Researcher: The binder covers a helical surface of an outer membrane efflux protein from Paracoccaceae, where tyrosines and small hydrophobic residues lie among glutamines and charged side chains. These are the sequences.

Target, possibly one domain of the protein: MERAGNLPGLKATGSVGSSGNSLGLNVTADKLLNLGTGATLQAIEATKEGAQRLVAQAREDSNRRLRALEAKLRGVERQRGESRNLTNQSKKNLDLFQAQYKAGTRQVMDVVGVYETYARQQQSAAELNYNSARIKLEIANEMGLLASGAEI

Starting minibinder: MSKKETLEQLKEKIKAVKKELKKKKAQLENNPGDESSLRKIISARPKYLQSLKNLYISAKKSKS

A model of the two together, with the target as the first chain:
Amino acid sequence: MERAGNLPGLKATGSVGSSGNSLGLNVTADKLLNLGTGATLQAIEATKEGAQRLVAQAREDSNRRLRALEAKLRGVERQRGESRNLTNQSKKNLDLFQAQYKAGTRQVMDVVGVYETYARQQQSAAELNYNSARIKLEIANEMGLLASGAEI
Amino acid sequence: MSKKETLEQLKEKIKAVKKELKKKKAQLENNPGDESSLRKIISARPKYLQSLKNLYISAKKSKS
Repeated sequence: MERAGNLPGLKATGSVGSSGNSLGLNVTADKLLNLGTGATLQAIEATKEGAQRLVAQAREDSNRRLRALEAKLRGVERQRGESRNLTNQSKKNLDLFQAQYKAGTRQVMDVVGVYETYARQQQSAAELNYNSARIKLEIANEMGLLASGAEI
Repeated sequence: MSKKETLEQLKEKIKAVKKELKKKKAQLENNPGDESSLRKIISARPKYLQSLKNLYISAKKSKS
């Protein structure tokens, strides 16, 4: 059974067991209310600081991912340049071997070999173009997440 | 290498390129986000395949 005591401005009925002293005197209830209010304000402020820390951590994580993606993109862009040069060289070699075959001075399987090299270089170049575009999209998505986080 | 062996090697290469092209087309169907890029990846293999077929015809007609 709750013992309501003389609580100023509050009525504590039925919510507290009757095992204790009355919550007693008006002065005591006011002090307890002030202590509770102070603890509530501290808990609210700690929650706010925790949320701010989580946002900062998420922003740092996103920046780390962005830097990793940019490094990966630079690597792919170097490979695209090398691939372009290799494709051009393999095309020139194919044209030479095709001309030699038509002149009767080159075996057909030699032409097949250099054509396969050229076709593989064309595929490599296309795969690098796809990878570059995909990484650029991942960077744009990551930058969008950073902008959203900054607005919070 | 004999003409017969050369034609057999060309047949085997044509078969292999057809199989690779089929595999790349299946990858395109399983990757719905960027069909344009995947089509560019597979575009070189049809030209190579056609050139192999043309070389096979040419080699078959030539004197051994």

How do they fit together?

Modeller: Every structure and binding outcome here is a computed prediction, with no experimental measurement behind it. The binder's second helix runs along the target from Y130, past A126, Q122 and Y115, to V112, V108 and Y101. Its first helix adds Q9 against the target's M109, and K13 against V112 and E116. The binder has 64 residues, so all higher numbers belong to the target. Each variant is compared with the parent sequence, meaning the best design so far.

Researcher: What does S37R do on the second helix?

Modeller: Predicted binding is improved. Serine and arginine both rest against the target's Y130, but the longer arginine can cover more of an aromatic ring and brings positive charge near E127, either of which may help. This variant becomes the parent sequence.

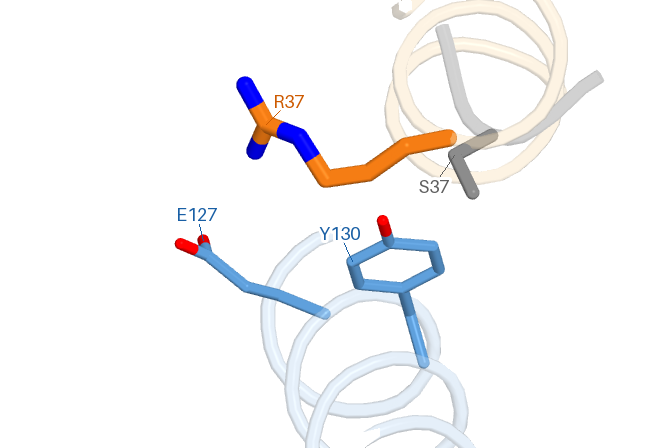
S37R beside the target's E127 and Y130, with the old binder overlaid on the new pose; close-ups show the old side chain in gray, the new in orange and target residues in blue. Dashes in these pictures mark polar contacts in a single prediction; only those that persist from model to model count as bonds in the text.

Researcher: And A44N, further along that helix?

Modeller: It leaves predicted binding unchanged. Alanine packs against the target's Q122, while asparagine also hydrogen bonds to it and to the backbone of A119. The binder's R45 gains a salt bridge with E116 too. These polar contacts may only repay the cost of shedding water. The substitution is not kept.

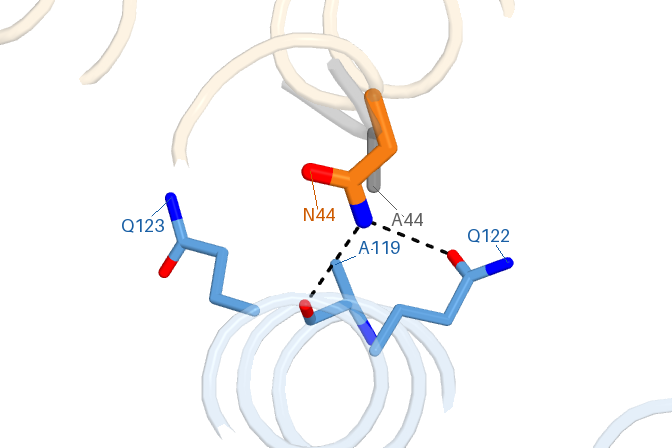
A44N with the target's A119, Q122 and Q123.

Researcher: What about A59V, near the end of the helix?

Modeller: Predicted binding is essentially unchanged. Alanine only grazes the target's Y101, and valine reaches V108. A little more hydrophobic contact at this edge seems to count for little, and alanine stays.

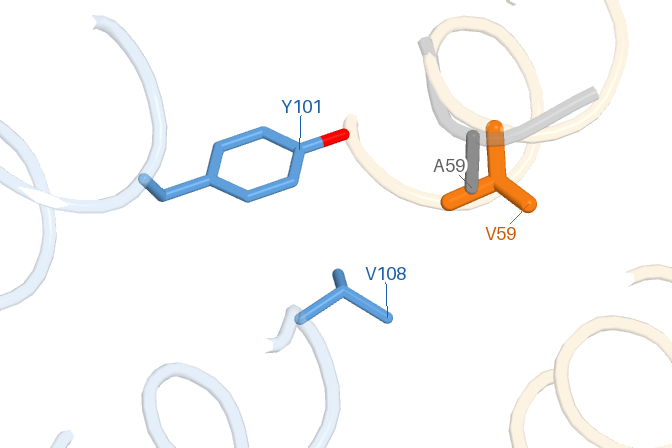
A59V with the target's Y101 and V108.

Researcher: How does its neighbour respond to S58D?

Modeller: Predicted binding holds level. Aspartate hydrogen bonds to the target's Y101 as serine does, so one polar partner apparently stands in for another. The binder's R45 again pairs with E116, without evident benefit. The parent sequence keeps serine.

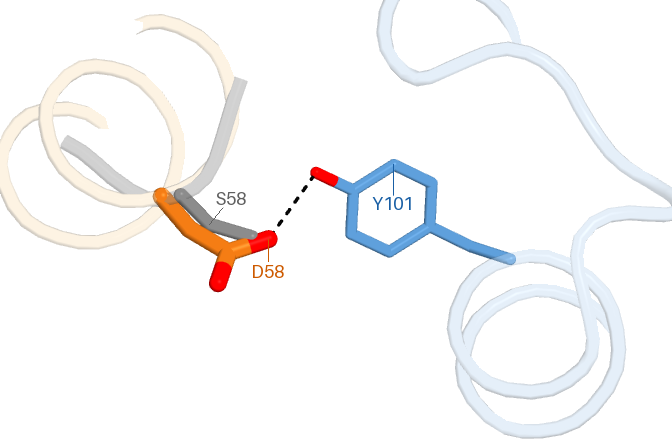
S58D with the target's Y101.

Researcher: What happens with L52D?

Modeller: Predicted binding is sharply reduced. Leucine packs against the target's V112, whereas the aspartate variant cannot be placed reliably on the target, so its contacts are unknown. Burying a charge against valine, which offers nothing to replace water, is probably costly. Leucine remains.

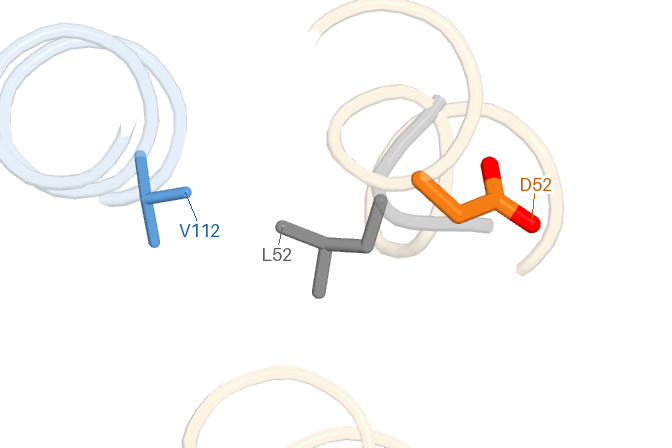
L52D near the target's V112, with the variant overlaid on the earlier design's pose.

Researcher: What comes of K40V/A44N?

Modeller: Together they improve predicted binding. Lysine hardly reaches the target's A126, while valine packs against it, a good chemical match for a small nonpolar patch. Asparagine again hydrogen bonds to Q122 and the A119 backbone. Since A44N alone makes no difference, the gain presumably comes from valine or from the pairing. Both join S37R in the parent sequence.

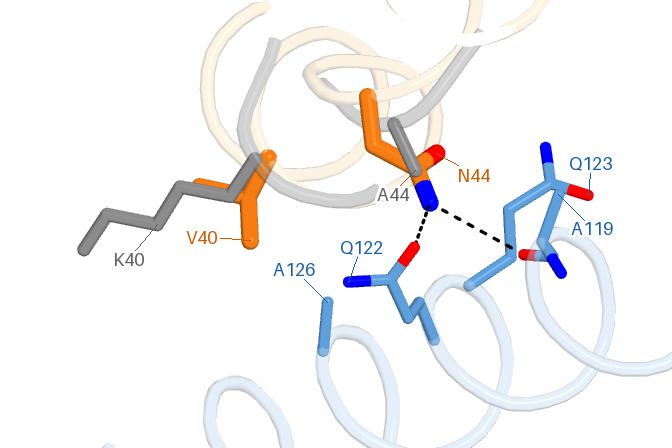
K40V/A44N with the target's A119, Q122, Q123 and A126.

Researcher: How does S51L fare?

Modeller: Predicted binding is greatly reduced. Serine both packs against and hydrogen bonds to the target's Y115, and leucine keeps only the packing. The binder's R45 also loses contact with Q123, and its Y48 with A119. That suggests the larger side chain nudges the helix out of place. Serine is retained.

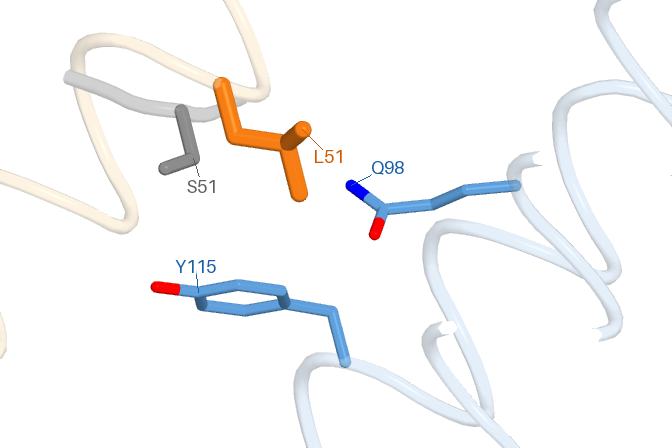
S51L with the target's Q98 and Y115.

Researcher: And Y48I, a turn earlier?

Modeller: This reduces predicted binding. Tyrosine spans the target's Y115, E116 and A119 and hydrogen bonds to E116. Isoleucine holds only A119, so it probably cannot fill the space the ring covers. The binder's T6 and K13 pick up M109, and I41 replaces R45 against Q123, without making up the loss. Tyrosine stays.

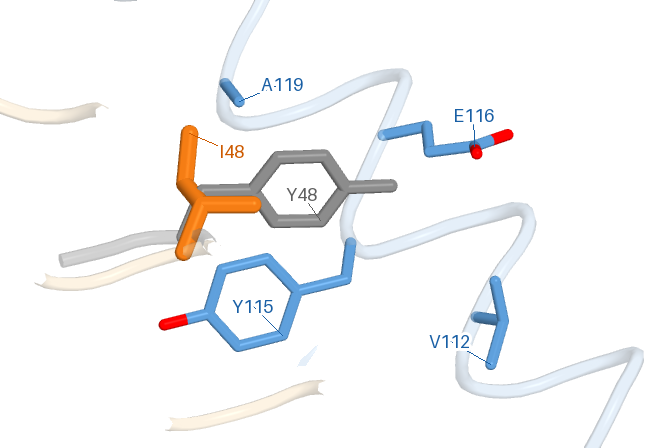
Y48I with the target's V112, Y115, E116 and A119.

Researcher: On the first helix, what does Q9D/K13M do?

Modeller: Predicted binding is reduced. Aspartate still touches the target's M109, as glutamine does. Methionine packs against V112 but gives up lysine's salt bridge with E116, and the binder's R45 leaves Q123. Losing a positive charge and adding a negative one near a glutamate could be unfavorable, though the two effects cannot be separated. Neither substitution is kept.

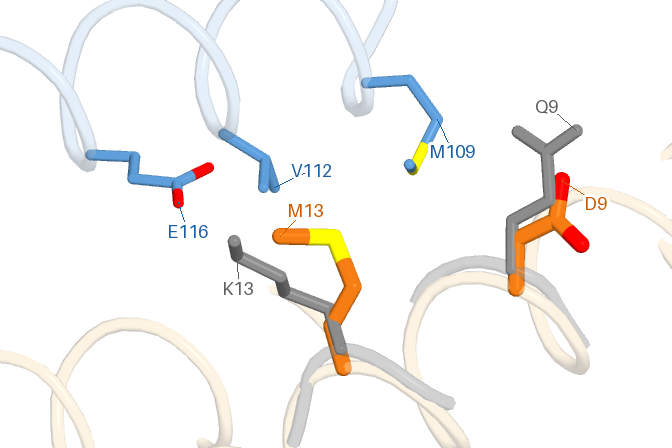
Q9D/K13M with the target's M109, V112 and E116.

Researcher: What about E20L/S51G, one on each helix?

Modeller: Predicted binding comes out unchanged. Glutamate only brushes the target's Q123, and leucine finds no stable partner. Glycine loses the hydrogen bond to Y115 and most of the packing. Meanwhile the binder's T6 meets M109, and I41 takes over from R45 at Q123. Set beside S51L, this suggests that small size matters more at position 51 than the hydrogen bond, although E20L could mask a loss. The parent sequence stands.

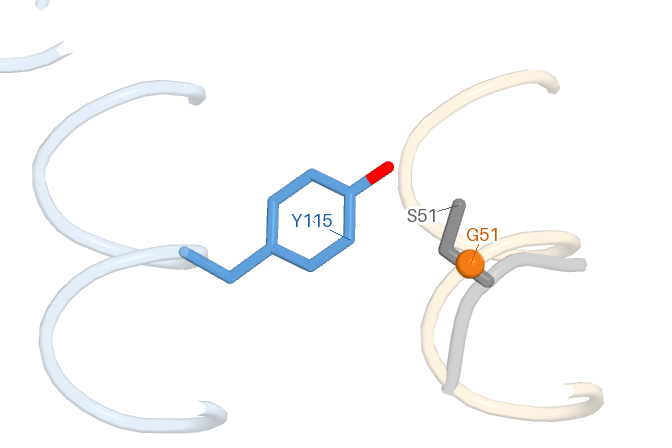
S51G with the target's Y115.

Researcher: What is the effect of L55E?

Modeller: Predicted binding is severely reduced. Leucine nestles among the target's Y101, V108 and V111, and with glutamate no trustworthy arrangement of the complex emerges. A carboxylate is probably ill suited to so hydrophobic a patch. The variant is dropped.

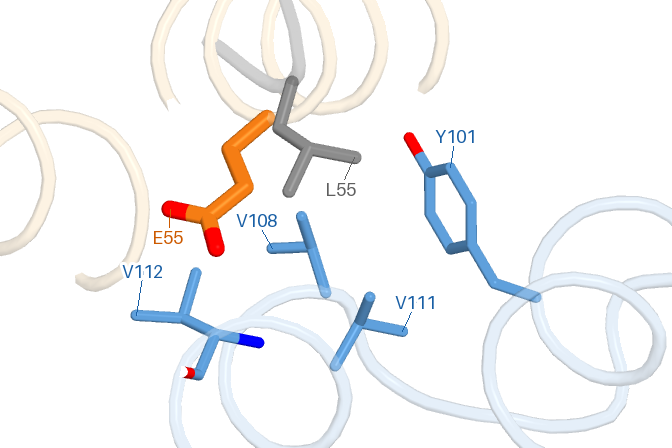
L55E near the target's Y101, V108, V111 and V112, with the variant overlaid on the earlier design's pose.

Researcher: And L55V at the same position?

Modeller: Here too, predicted binding is strongly reduced. In place of leucine's close packing, valine just skims the target's V108 and V112. The binder's S58 loses its hydrogen bond to Y101, and Q123 passes from R45 to I41. Hydrophobicity alone seems insufficient: valine is shorter and, being branched close to the backbone, less suited to a helix. Leucine is kept.

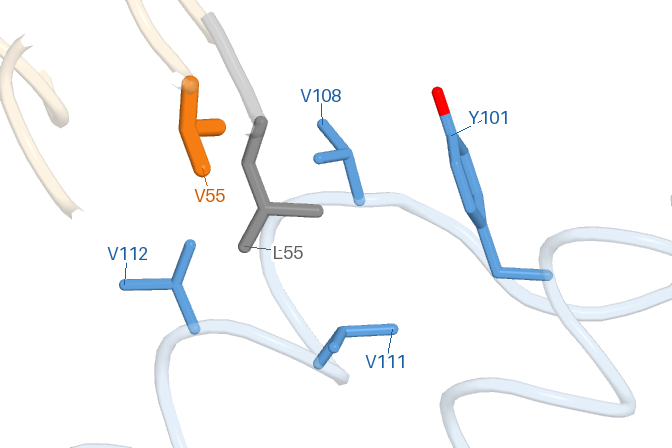
L55V with the target's Y101, V108, V111 and V112.

Researcher: How does Y48F/S51T turn out?

Modeller: The pair reduces predicted binding. Phenylalanine keeps the ring's packing on the target's Y115, E116 and A119 but cannot hydrogen bond to E116. Threonine preserves both of serine's interactions with Y115. The binder's L10 gains V108, and R45 loses Q123. The missing hydroxyl or threonine's added bulk might be responsible, but this variant cannot say which. Both original residues remain.

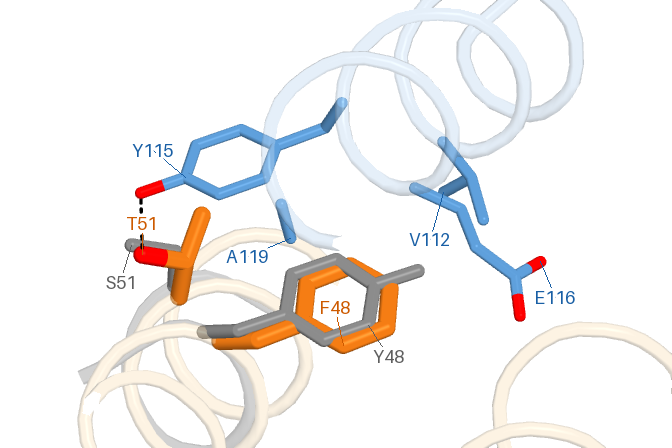
Y48F/S51T with the target's V112, Y115, E116 and A119.

Researcher: What does R45Y do?

Modeller: Predicted binding is improved. Arginine forms a salt bridge with the target's E116 and packs against Q123, but also sits near the positive R120. Tyrosine makes only glancing contact with R120 and Q123, so the benefit may come from relieving repulsion. The binder's S36 now meets Y130, and N44 gains a hydrogen bond to Q123. Its Y48 loses the hydrogen bond to E116, which therefore looks dispensable in this setting. R45Y enters the parent sequence.

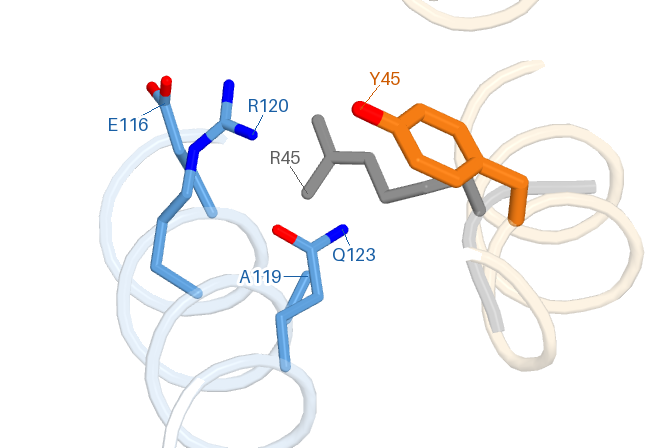
R45Y with the target's E116, A119, R120 and Q123.

Researcher: What does S58D do in this background?

Modeller: Predicted binding is again unchanged. Aspartate keeps the hydrogen bond to the target's Y101, though not serine's packing against it. The position seems to accept either small polar residue, and serine stays.

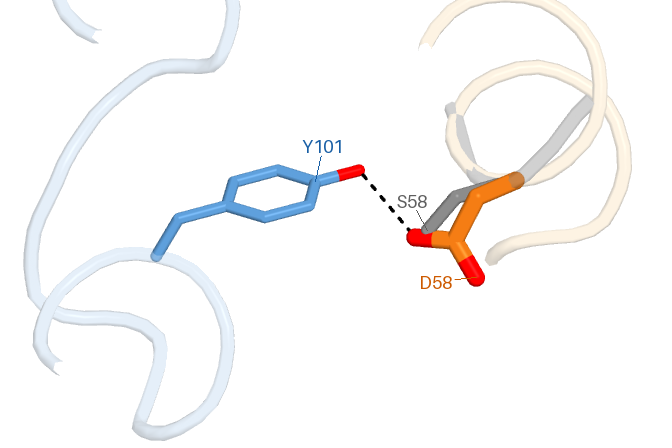
S58D with the target's Y101.

Researcher: And S62M, in the loop after the second helix?

Modeller: Predicted binding remains about the same. Serine has no lasting contact with the target, while methionine lies against Y101. Pinning down a flexible tail may cost as much as that contact returns. The substitution is not carried forward.

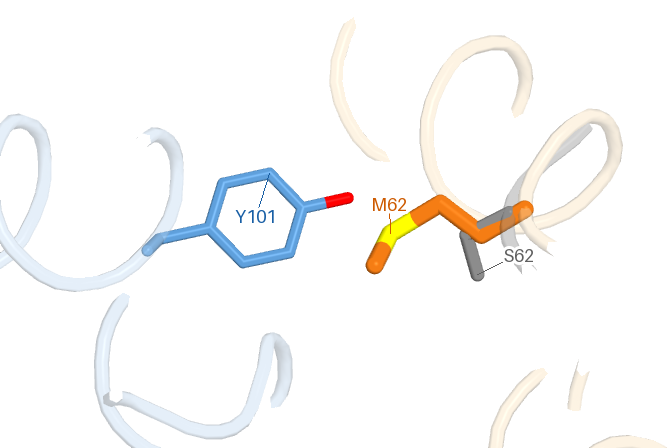
S62M with the target's Y101.

Researcher: Which design is best overall?

Modeller: The one carrying S37R/K40V/A44N/R45Y. Its predicted binding is greatly improved over the start, and the interface is modelled with confidence. In it, the binder's R37 forms a salt bridge with the target's E127, and its E20 forms one with R120.

Final sequence: MSKKETLEQLKEKIKAVKKELKKKKAQLENNPGDESRLRVIISNYPKYLQSLKNLYISAKKSKS

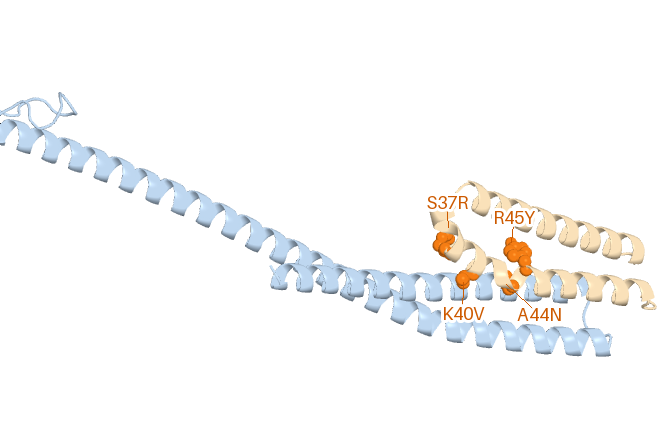
The whole final complex, with the target in pale blue, the binder in pale orange and side chains that differ from the start as orange spheres.

Researcher: So what does this target want from a binder?

Modeller: The predictions favor a helix anchored by leucines at binder positions 52 and 55, against the target's V112 and its Y101, V108 and V111 patch. They favor tyrosine at 48, across Y115, E116 and A119, with a small residue such as serine at 51. Toward the other end, they favor arginine at 37 by Y130 and E127, and valine at 40 on A126 together with asparagine at 44 by Q122. Tyrosine is preferred to arginine at 45, near R120. On the first helix, glutamine at 9 and lysine at 13 are best kept, with the lysine facing E116.

The things to avoid are negative charge at 52 or 55, a shorter side chain at 55, bulk at 51, loss of the ring at 48 and, probably, positive charge beside R120. The substitutions tried at 58, 59 and 62 make little predicted difference, even when they add a contact.